Q: What chemical problem does this site on an Actinomycetes chorismate lyase pose for a binder?

A: It is largely helical, with leucine, valine, methionine and aromatic side chains lying among polar groups. A binder must cover the greasy parts without burying polar atoms that have no partner. Every structure and outcome here is computed, with no laboratory measurement behind it.

Q: The target sequence is: MLKYEAPVLSKFFLSQKETDQSLADLGDDDRLFPAYRAVMVSDGTLTQMLSALHLEDIVTRCEENDEGLPDPEQRSWLEIGGEPCIRRRVTLNGASSGRTYVRALSYLYPPRLPAPFLEELSRPGSSLGTQILRSRIPSRRELIWVRRGADSVYSRLYRIIVQDRPAILIQEDFVDIGAPSQ

The starting 73-residue minibinder is: NGKRKLQSLLYEYVEKFYEAFKNGASSEELVKIMQEFHQEFDEIVRKHGIEEEFAQAVLMIIEQVFRQALARN

Predicted starting complex, target first:
């Protein structure tokens, strides 16, 4: 049975102040459906939140899962040098509608991730969010920024800290941010 | 049917919180709105046997909307 808990903020990213700053950087754009402002700074499973917003199952479609080199800014956020990473591109799509809601690009640094986690992630149909949850690795998410891009695309960048070191960098581009059609 | 009711409740209260922002609602009024949401939320989840993950996602969204409204007040 679900209950309201007052300390929900401790489950969202690092702090309320960092959350408020990211929202302030977006301004008061009336085209942004208000629930999406909440989703973009929430630490919950994105597929489930999209499912609730759009009332359809959300499927992950993996477009790339191969070796890649992060650019200098990405390397800085991962706190690595020029080492290769696993580059993973996915889209999050409505199972019924076929609409693409999010395009995600992730860089994973294998030396900071358990081998079983990497093995499971390489399997067809795997999702990064689910594997982090199942792995039970002590980890936390750190929101870096939320920004408005071109053509009303909104993006967030966050990283996943494992054993006090960044292990995964994720950019999610929200490409369908209007109020859901009914 | 139950998921649709819960989604509808979510949108109703997202709008209530948004309008409360615009009208300068007090912290007390915002807490009351959240309490009303919780009562209806619990009833729908119990009555319709909503999947835990879906219900939790709805709750997480509305709680963040509430927190944003409270912080800006």
């Amino acid at each position: 049975m679900l209950k309201y808990e007052a300390p929900v903020l401790s489950k969202f990213f690092l702090s309320q102040k960092e959350t408020d700053q990211s929202l302030a950087d977006l301004g008061d754009d009336d085209r942004l459906f208000p629930a999406y402002r909440a989703v973009m700074v929430s630490d919950g499973t994105l597929t489930q939140m999209l499912s609730a917003l759009h009332l359809e199952d959300i499927v992950t479609r993996c477009e790339e899962n191969d070796e890649g080199l992060p650019d200098p800014e990405q390397r800085s956020w991962l706190e690595i040098g020029g080492e290769p990473c696993i580059r993973r591109r996915v889209t999050l799509n409505g199972a019924s509608s076929g609409r693409t809601y999010v395009r995600a690009l992730s860089y994973l640094y294998p030396p900071r991730l358990p081998a079983p986690f990497l093995e499971e992630l390489s399997r067809p149909g795997s999702s990064l969010g689910t594997q982090i949850l199942r792995s039970r690795i002590p980890s936390r998410r750190e929101l870096i920024w939320v920004r408005r891009g071109a053509d009303s695309v909104y993006s967030r960048l966050y990283r996943i800290i494992v054993q006090d070191r960044p292990a995964i960098l994720i950019q999610e581009d929200f490409v369908d941010i209007g109020a859901p059609s009914q | 049917n139950g998921k649709r009711k819960l989604q509808s409740l979510l949108y109703e209260y997202v709008e209530k919180f948004y309008e409360a922002f615009k009208n300068g609602a007090s912290s007390e009024e915002l807490v009351k709105i959240m309490q009303e949401f919780h009562q209806e939320f619990d009833e729908i989840v119990r009555k319709h046997g909503i999947e835990e993950e879906f219900a939790q996602a709805v709750l997480m969204i509305i709680e963040q909307v509430f927190r944003q409204a409270l912080a800006r007040n």

How do they meet?

A: Mainly through the binder's first and third helices. The first lies against target F33, P34, L53 and L55, while the third crosses target A38, V39, Q48, M49 and A52. Substitutions always refer to the binder, and the starting design is the initial running best.

Q: A57, in the third helix, rests on target Q48 and M49. What does A57S do?

A: It ranks lower. The binder shifts, and serine keeps the contact with target Q48 but loses M49. A hydroxyl may be poorly suited to this close, partly greasy spot.

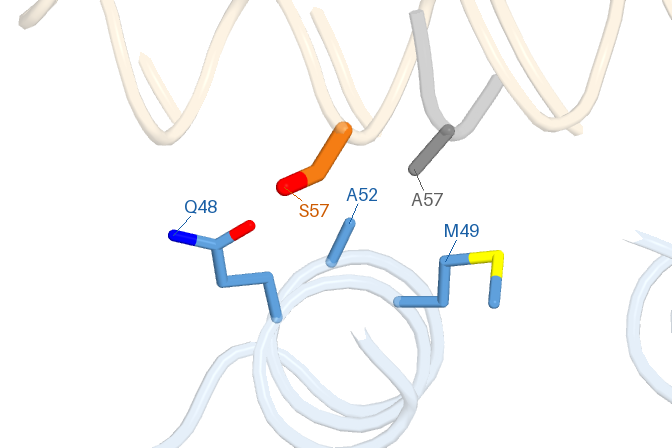
A57S beside target Q48, M49 and A52, with the old side chain gray, the new one orange and target residues blue. Throughout, dashed lines are the polar contacts of just the one model drawn; the text follows the consensus of the predictions, so the two can differ.

Q: What about A57Y together with E63D, where E63 touches target Y4 and V8?

A: That is a large predicted loss, with no reliable placement of the binder. Tyrosine plausibly crowds the space alanine occupied, though the shorter acid at 63 could contribute.

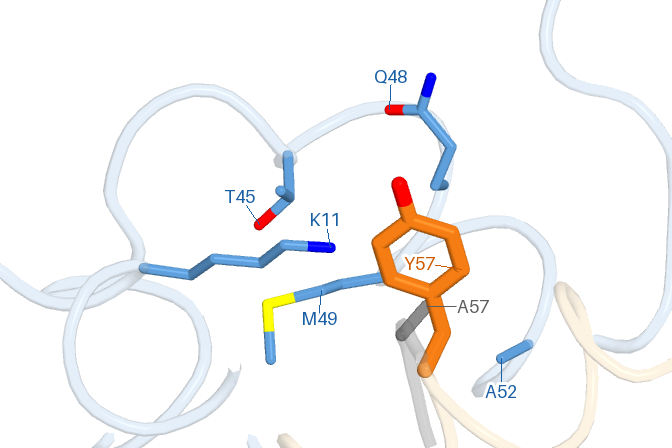
A57Y with target T45, Q48, M49 and A52.

Q: Q56 has no consistent contact with the target. How does Q56Y fare?

A: It ranks about level and is not kept. The binder moves somewhat, but the ring finds no lasting partner either.

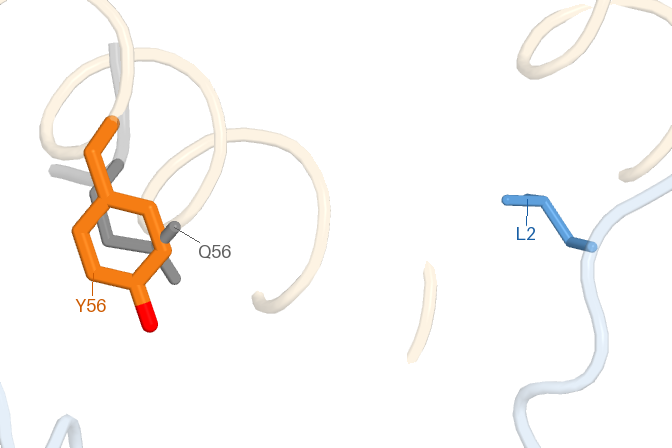
Q56Y near target L2.

Q: I61 sits against target V39, M49 and L53. What happens with I61F?

A: The variant ranks far lower, and no dependable complex is predicted. Phenylalanine is hydrophobic too, so the likely trouble is its size or shape.

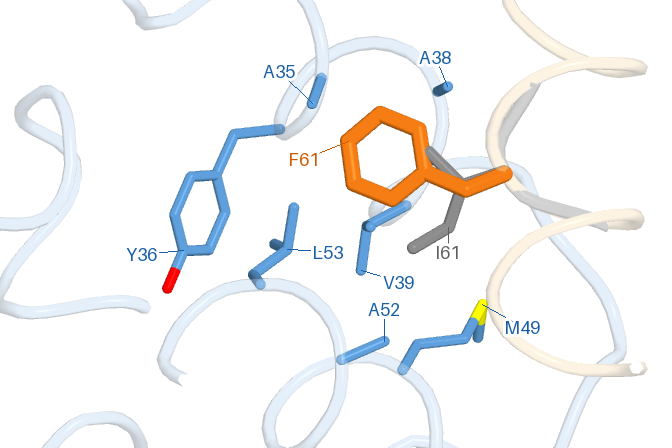
I61F among target V39, M49 and L53.

Q: In the first helix, R4 and Q7 both touch target L55, and Q7 hydrogen-bonds to the backbone of target L53. What about R4M with Q7M?

A: The predicted loss is large, and the binding arrangement becomes uncertain. Methionine's side chain cannot replace that hydrogen bond, a plausible cause, although the two substitutions are not separated.

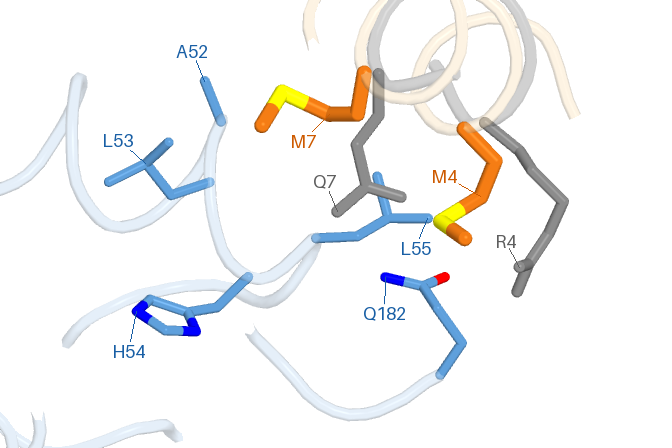
R4M and Q7M near target L53, H54 and L55.

Q: And R4I with L59S? R4 leans on target L55, while L59 has no regular partner on the target.

A: This pair ranks lower. I4 still touches target L55 and S59 reaches target Y4, so the contacts offer no clear explanation.

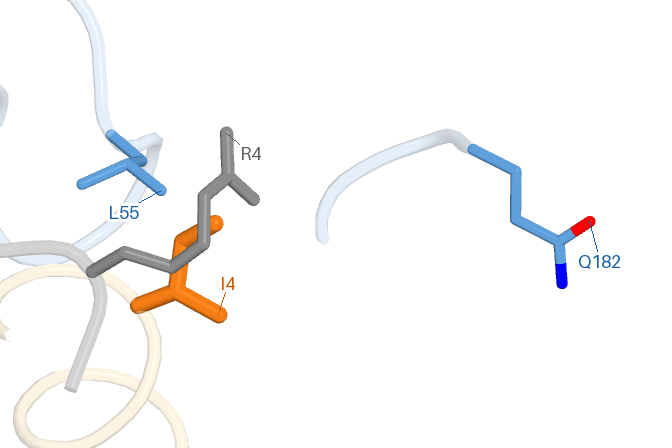
R4I beside target L55 and Q182.

Q: L10 grazes target L53, and Q64 lies against target F12, A38 and V41. What do L10E and Q64H do together?

A: They bring a large predicted loss, leaving no trustworthy pose. A charge beside a target leucine could be costly, as could a rigid ring replacing flexible glutamine.

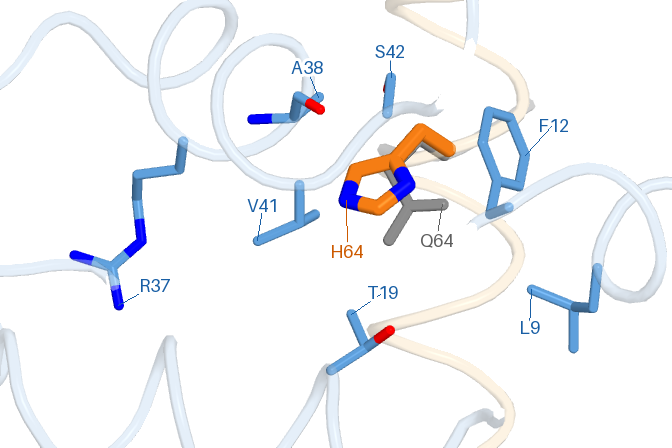
Q64H with target F12, A38, V41 and S42.

Q: Back at A57, over target Q48 and M49, how does A57V do?

A: It probably ranks lower, though that is uncertain. Valine keeps both contacts and adds target A52, but binder M60 loses target G44 and binder I61 loses target V39. The extra bulk may prop the helix away from the surface.

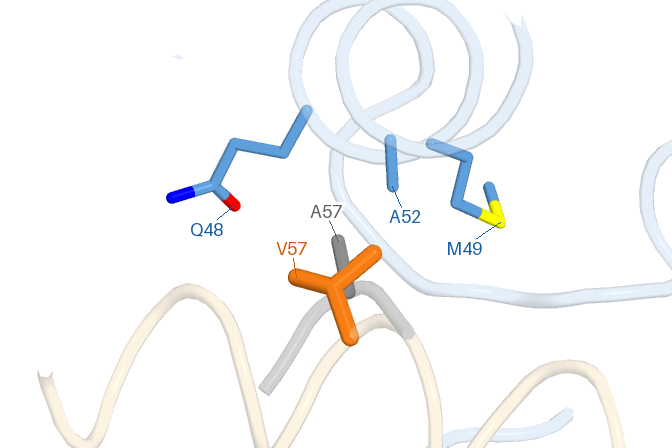
A57V against target Q48, M49 and A52.

Q: E53 touches target Q48, and E63 touches target Y4 and V8. What if they become E53N and E63Q?

A: The result is a predicted loss. The binder shifts, N53 only brushes target Q48, and Q63 has no stable contact. The thinner packing may be responsible, but neither substitution is isolated.

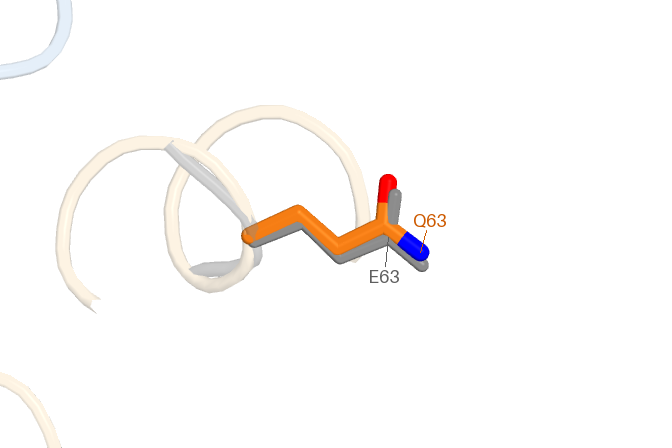
E63Q, with no target residue close enough to be drawn.

Q: How about L59E and R67W? L59 holds no consistent target contact, and R67 rests on target L9.

A: That variant ranks lower. The pose moves and neither new side chain settles on the target, whose L9 now meets binder Q68. Tryptophan apparently brings bulk without useful packing, though the new charge at 59 may also matter.

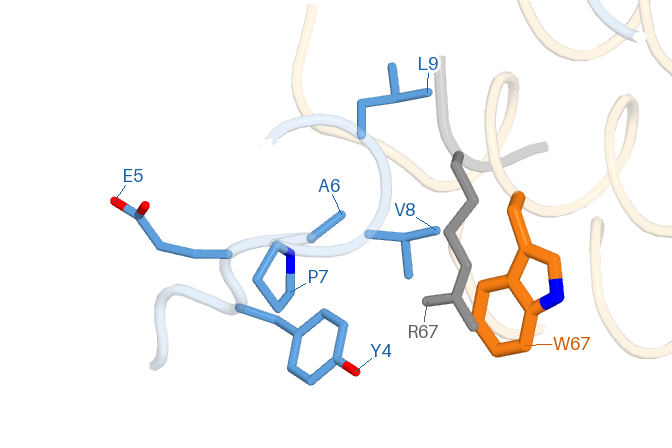
R67W near target Y4, V8 and L9.

Q: Q7 bonds to the backbone of target L53 and touches target L55, while V58 skims target A52. What comes of Q7L with V58A?

A: It ranks far lower, with no credible docking. Both variants that make position 7 hydrophobic fare badly, suggesting that its hydrogen bond matters, although each carries a second substitution.

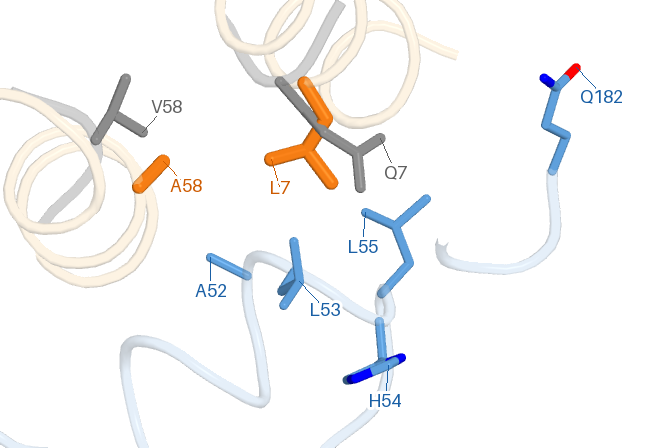
Q7L and V58A near target A52, L53 and L55.

Q: What does I61L do at the contact with target V39, M49 and L53?

A: It causes a large predicted loss, and the binder has no well-defined position. Leucine matches isoleucine in size but branches farther from the backbone. Taken with I61F, this suggests a patch that selects for isoleucine's shape.

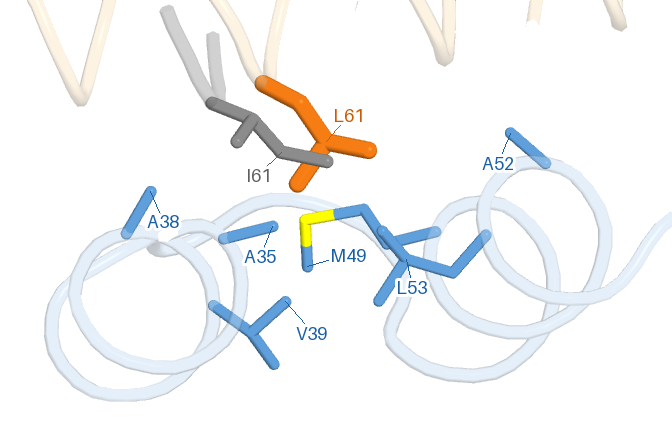
I61L among target V39, M49 and L53.

Q: What about A57N with E63Q, changing the residues that meet target Q48 and M49, and target Y4 and V8?

A: The pair ranks far lower and yields no reliable pose. E63Q also appears in the milder loss with E53N, so suspicion falls on fitting a larger, polar side chain at 57.

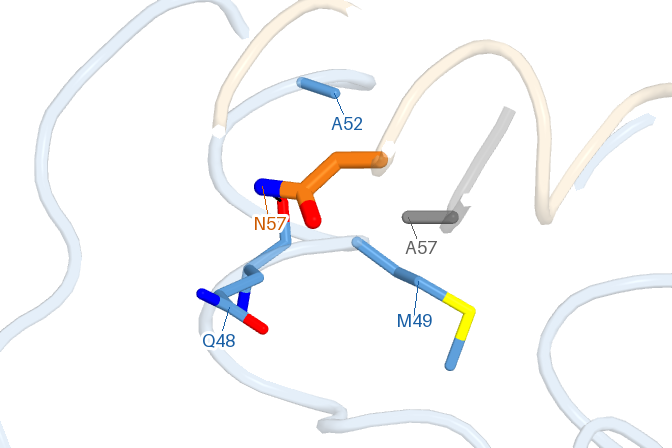
A57N beside target Q48, M49 and A52.

Q: K22 has no steady partner on the target, and A57 rests on target Q48 and M49. How do K22Q and A57G fare together?

A: They give a predicted gain, and both enter the running best. The binder shifts, Q22 meets target V8, and G57 lightly touches target Q48, M49 and A52. Binder Q7 adds a hydrogen bond to the backbone of target A52, and binder E15 engages target Y4. Removing the methyl may let the helix settle better, consistent with the losses for larger residues at 57, but the credit belongs to the pair.

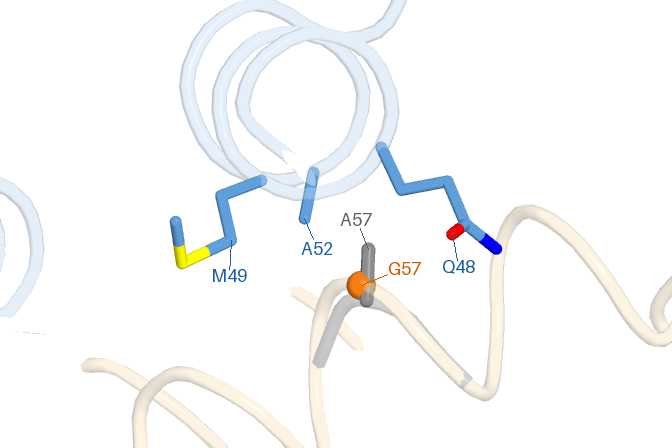
A57G with target Q48, M49 and A52.

Q: In this new running best, M60 lies against target G44, T45, Q48 and M49. What does M60Q do?

A: It ranks higher and is carried forward. Glutamine still packs against target G44 and M49, and it hydrogen-bonds to target Q48 and the backbone of target T45. With similar reach to methionine, it probably suits this spot by satisfying those polar groups. The pose also shifts: binder Q68 and A71 gain contacts near the start of the target chain, while binder E15 lets go of target Y4.

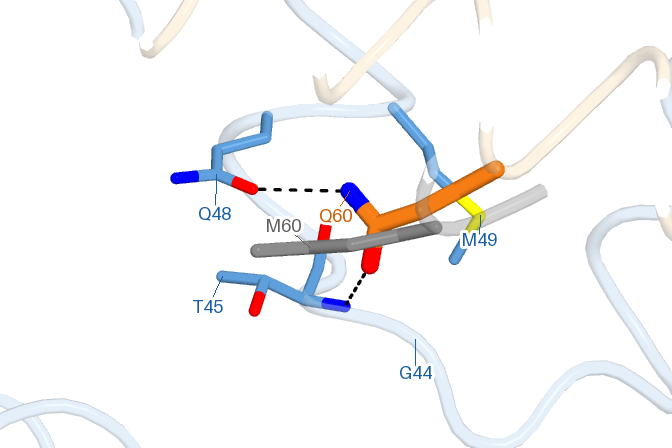
M60Q with target G44, T45, Q48 and M49.

Q: S27, in the second helix, makes no regular target contact, and R72 just brushes target V8. What about S27N with R72Q?

A: The ranking is essentially unchanged, so neither is kept. N27 finds no partner, and Q72 only grazes target K11 and F12. Contacts gained and lost elsewhere may offset each other.

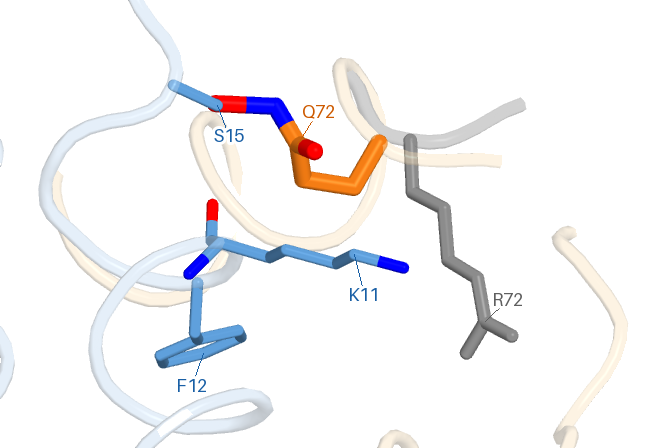
R72Q near target K11, F12 and S15.

Q: And S27N alone, at that same unengaged position?

A: There is no clear predicted change, and the running best stays. Asparagine makes no lasting contact either, so this looks like a neutral polar swap.

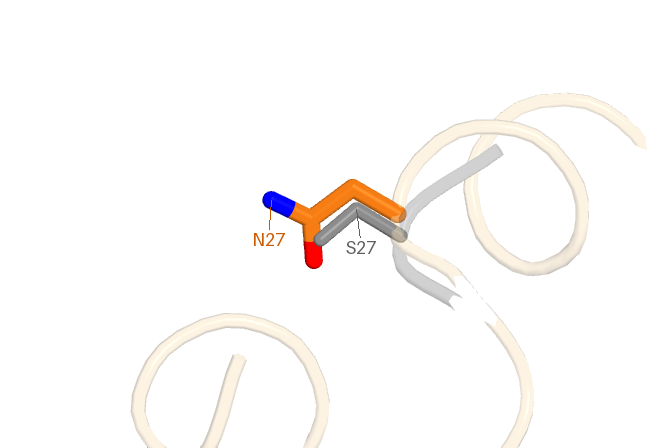
S27N, with no target residue close enough to be drawn.

Q: R67 now only skims target F12. What does R67T do?

A: It ranks about the same and is not adopted. Threonine has no consistent target contact, suggesting that arginine contributes little in this pose.

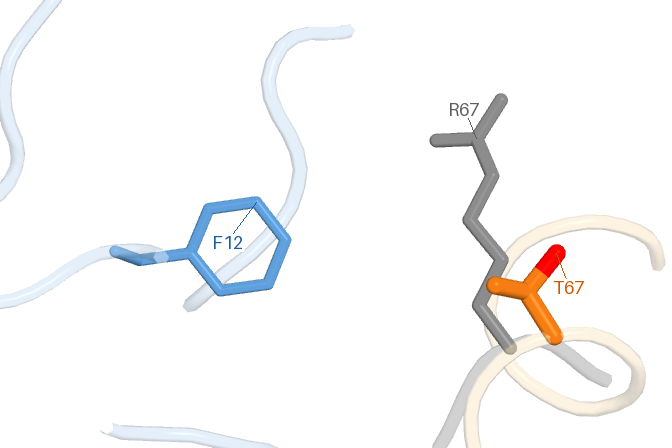
R67T near target F12.

Q: Which design is best overall?

A: The one carrying K22Q, A57G and M60Q. It ranks far higher than the start, and its interface is predicted with confidence.

Its sequence is: NGKRKLQSLLYEYVEKFYEAFQNGASSEELVKIMQEFHQEFDEIVRKHGIEEEFAQGVLQIIEQVFRQALARN

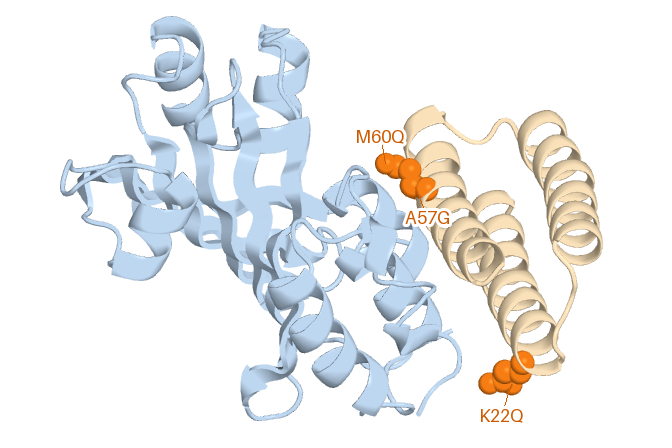
The whole final complex, with the target pale blue, the binder pale orange and side chains that differ from the start as orange spheres.

Q: What does this target want from a binder?

A: The predictions favor isoleucine at binder position 61, fitted against target V39, M49 and L53, and glutamine at 60, hydrogen-bonding to target T45 and Q48. They favor minimal bulk at 57, where glycine is the choice, though it appears only alongside Q22.

In the binder's first helix, they support keeping a polar Q7 to bond with the backbone of target A52 and L53. Binder Y11 and Y18 combine ring packing with hydrogen bonds to the backbone of target L53 and P34, respectively. In the third helix, F54 covers target A52 and L55, and Q64 meets target A38, V41 and S42. These four residues carry the modelled interface too, but none is varied alone.

The predictions argue against enlarging 57, reshaping 61 even to leucine, and probably against making 7 hydrophobic. The swaps at binder positions 27, 56 and 72, like threonine at 67, make little difference.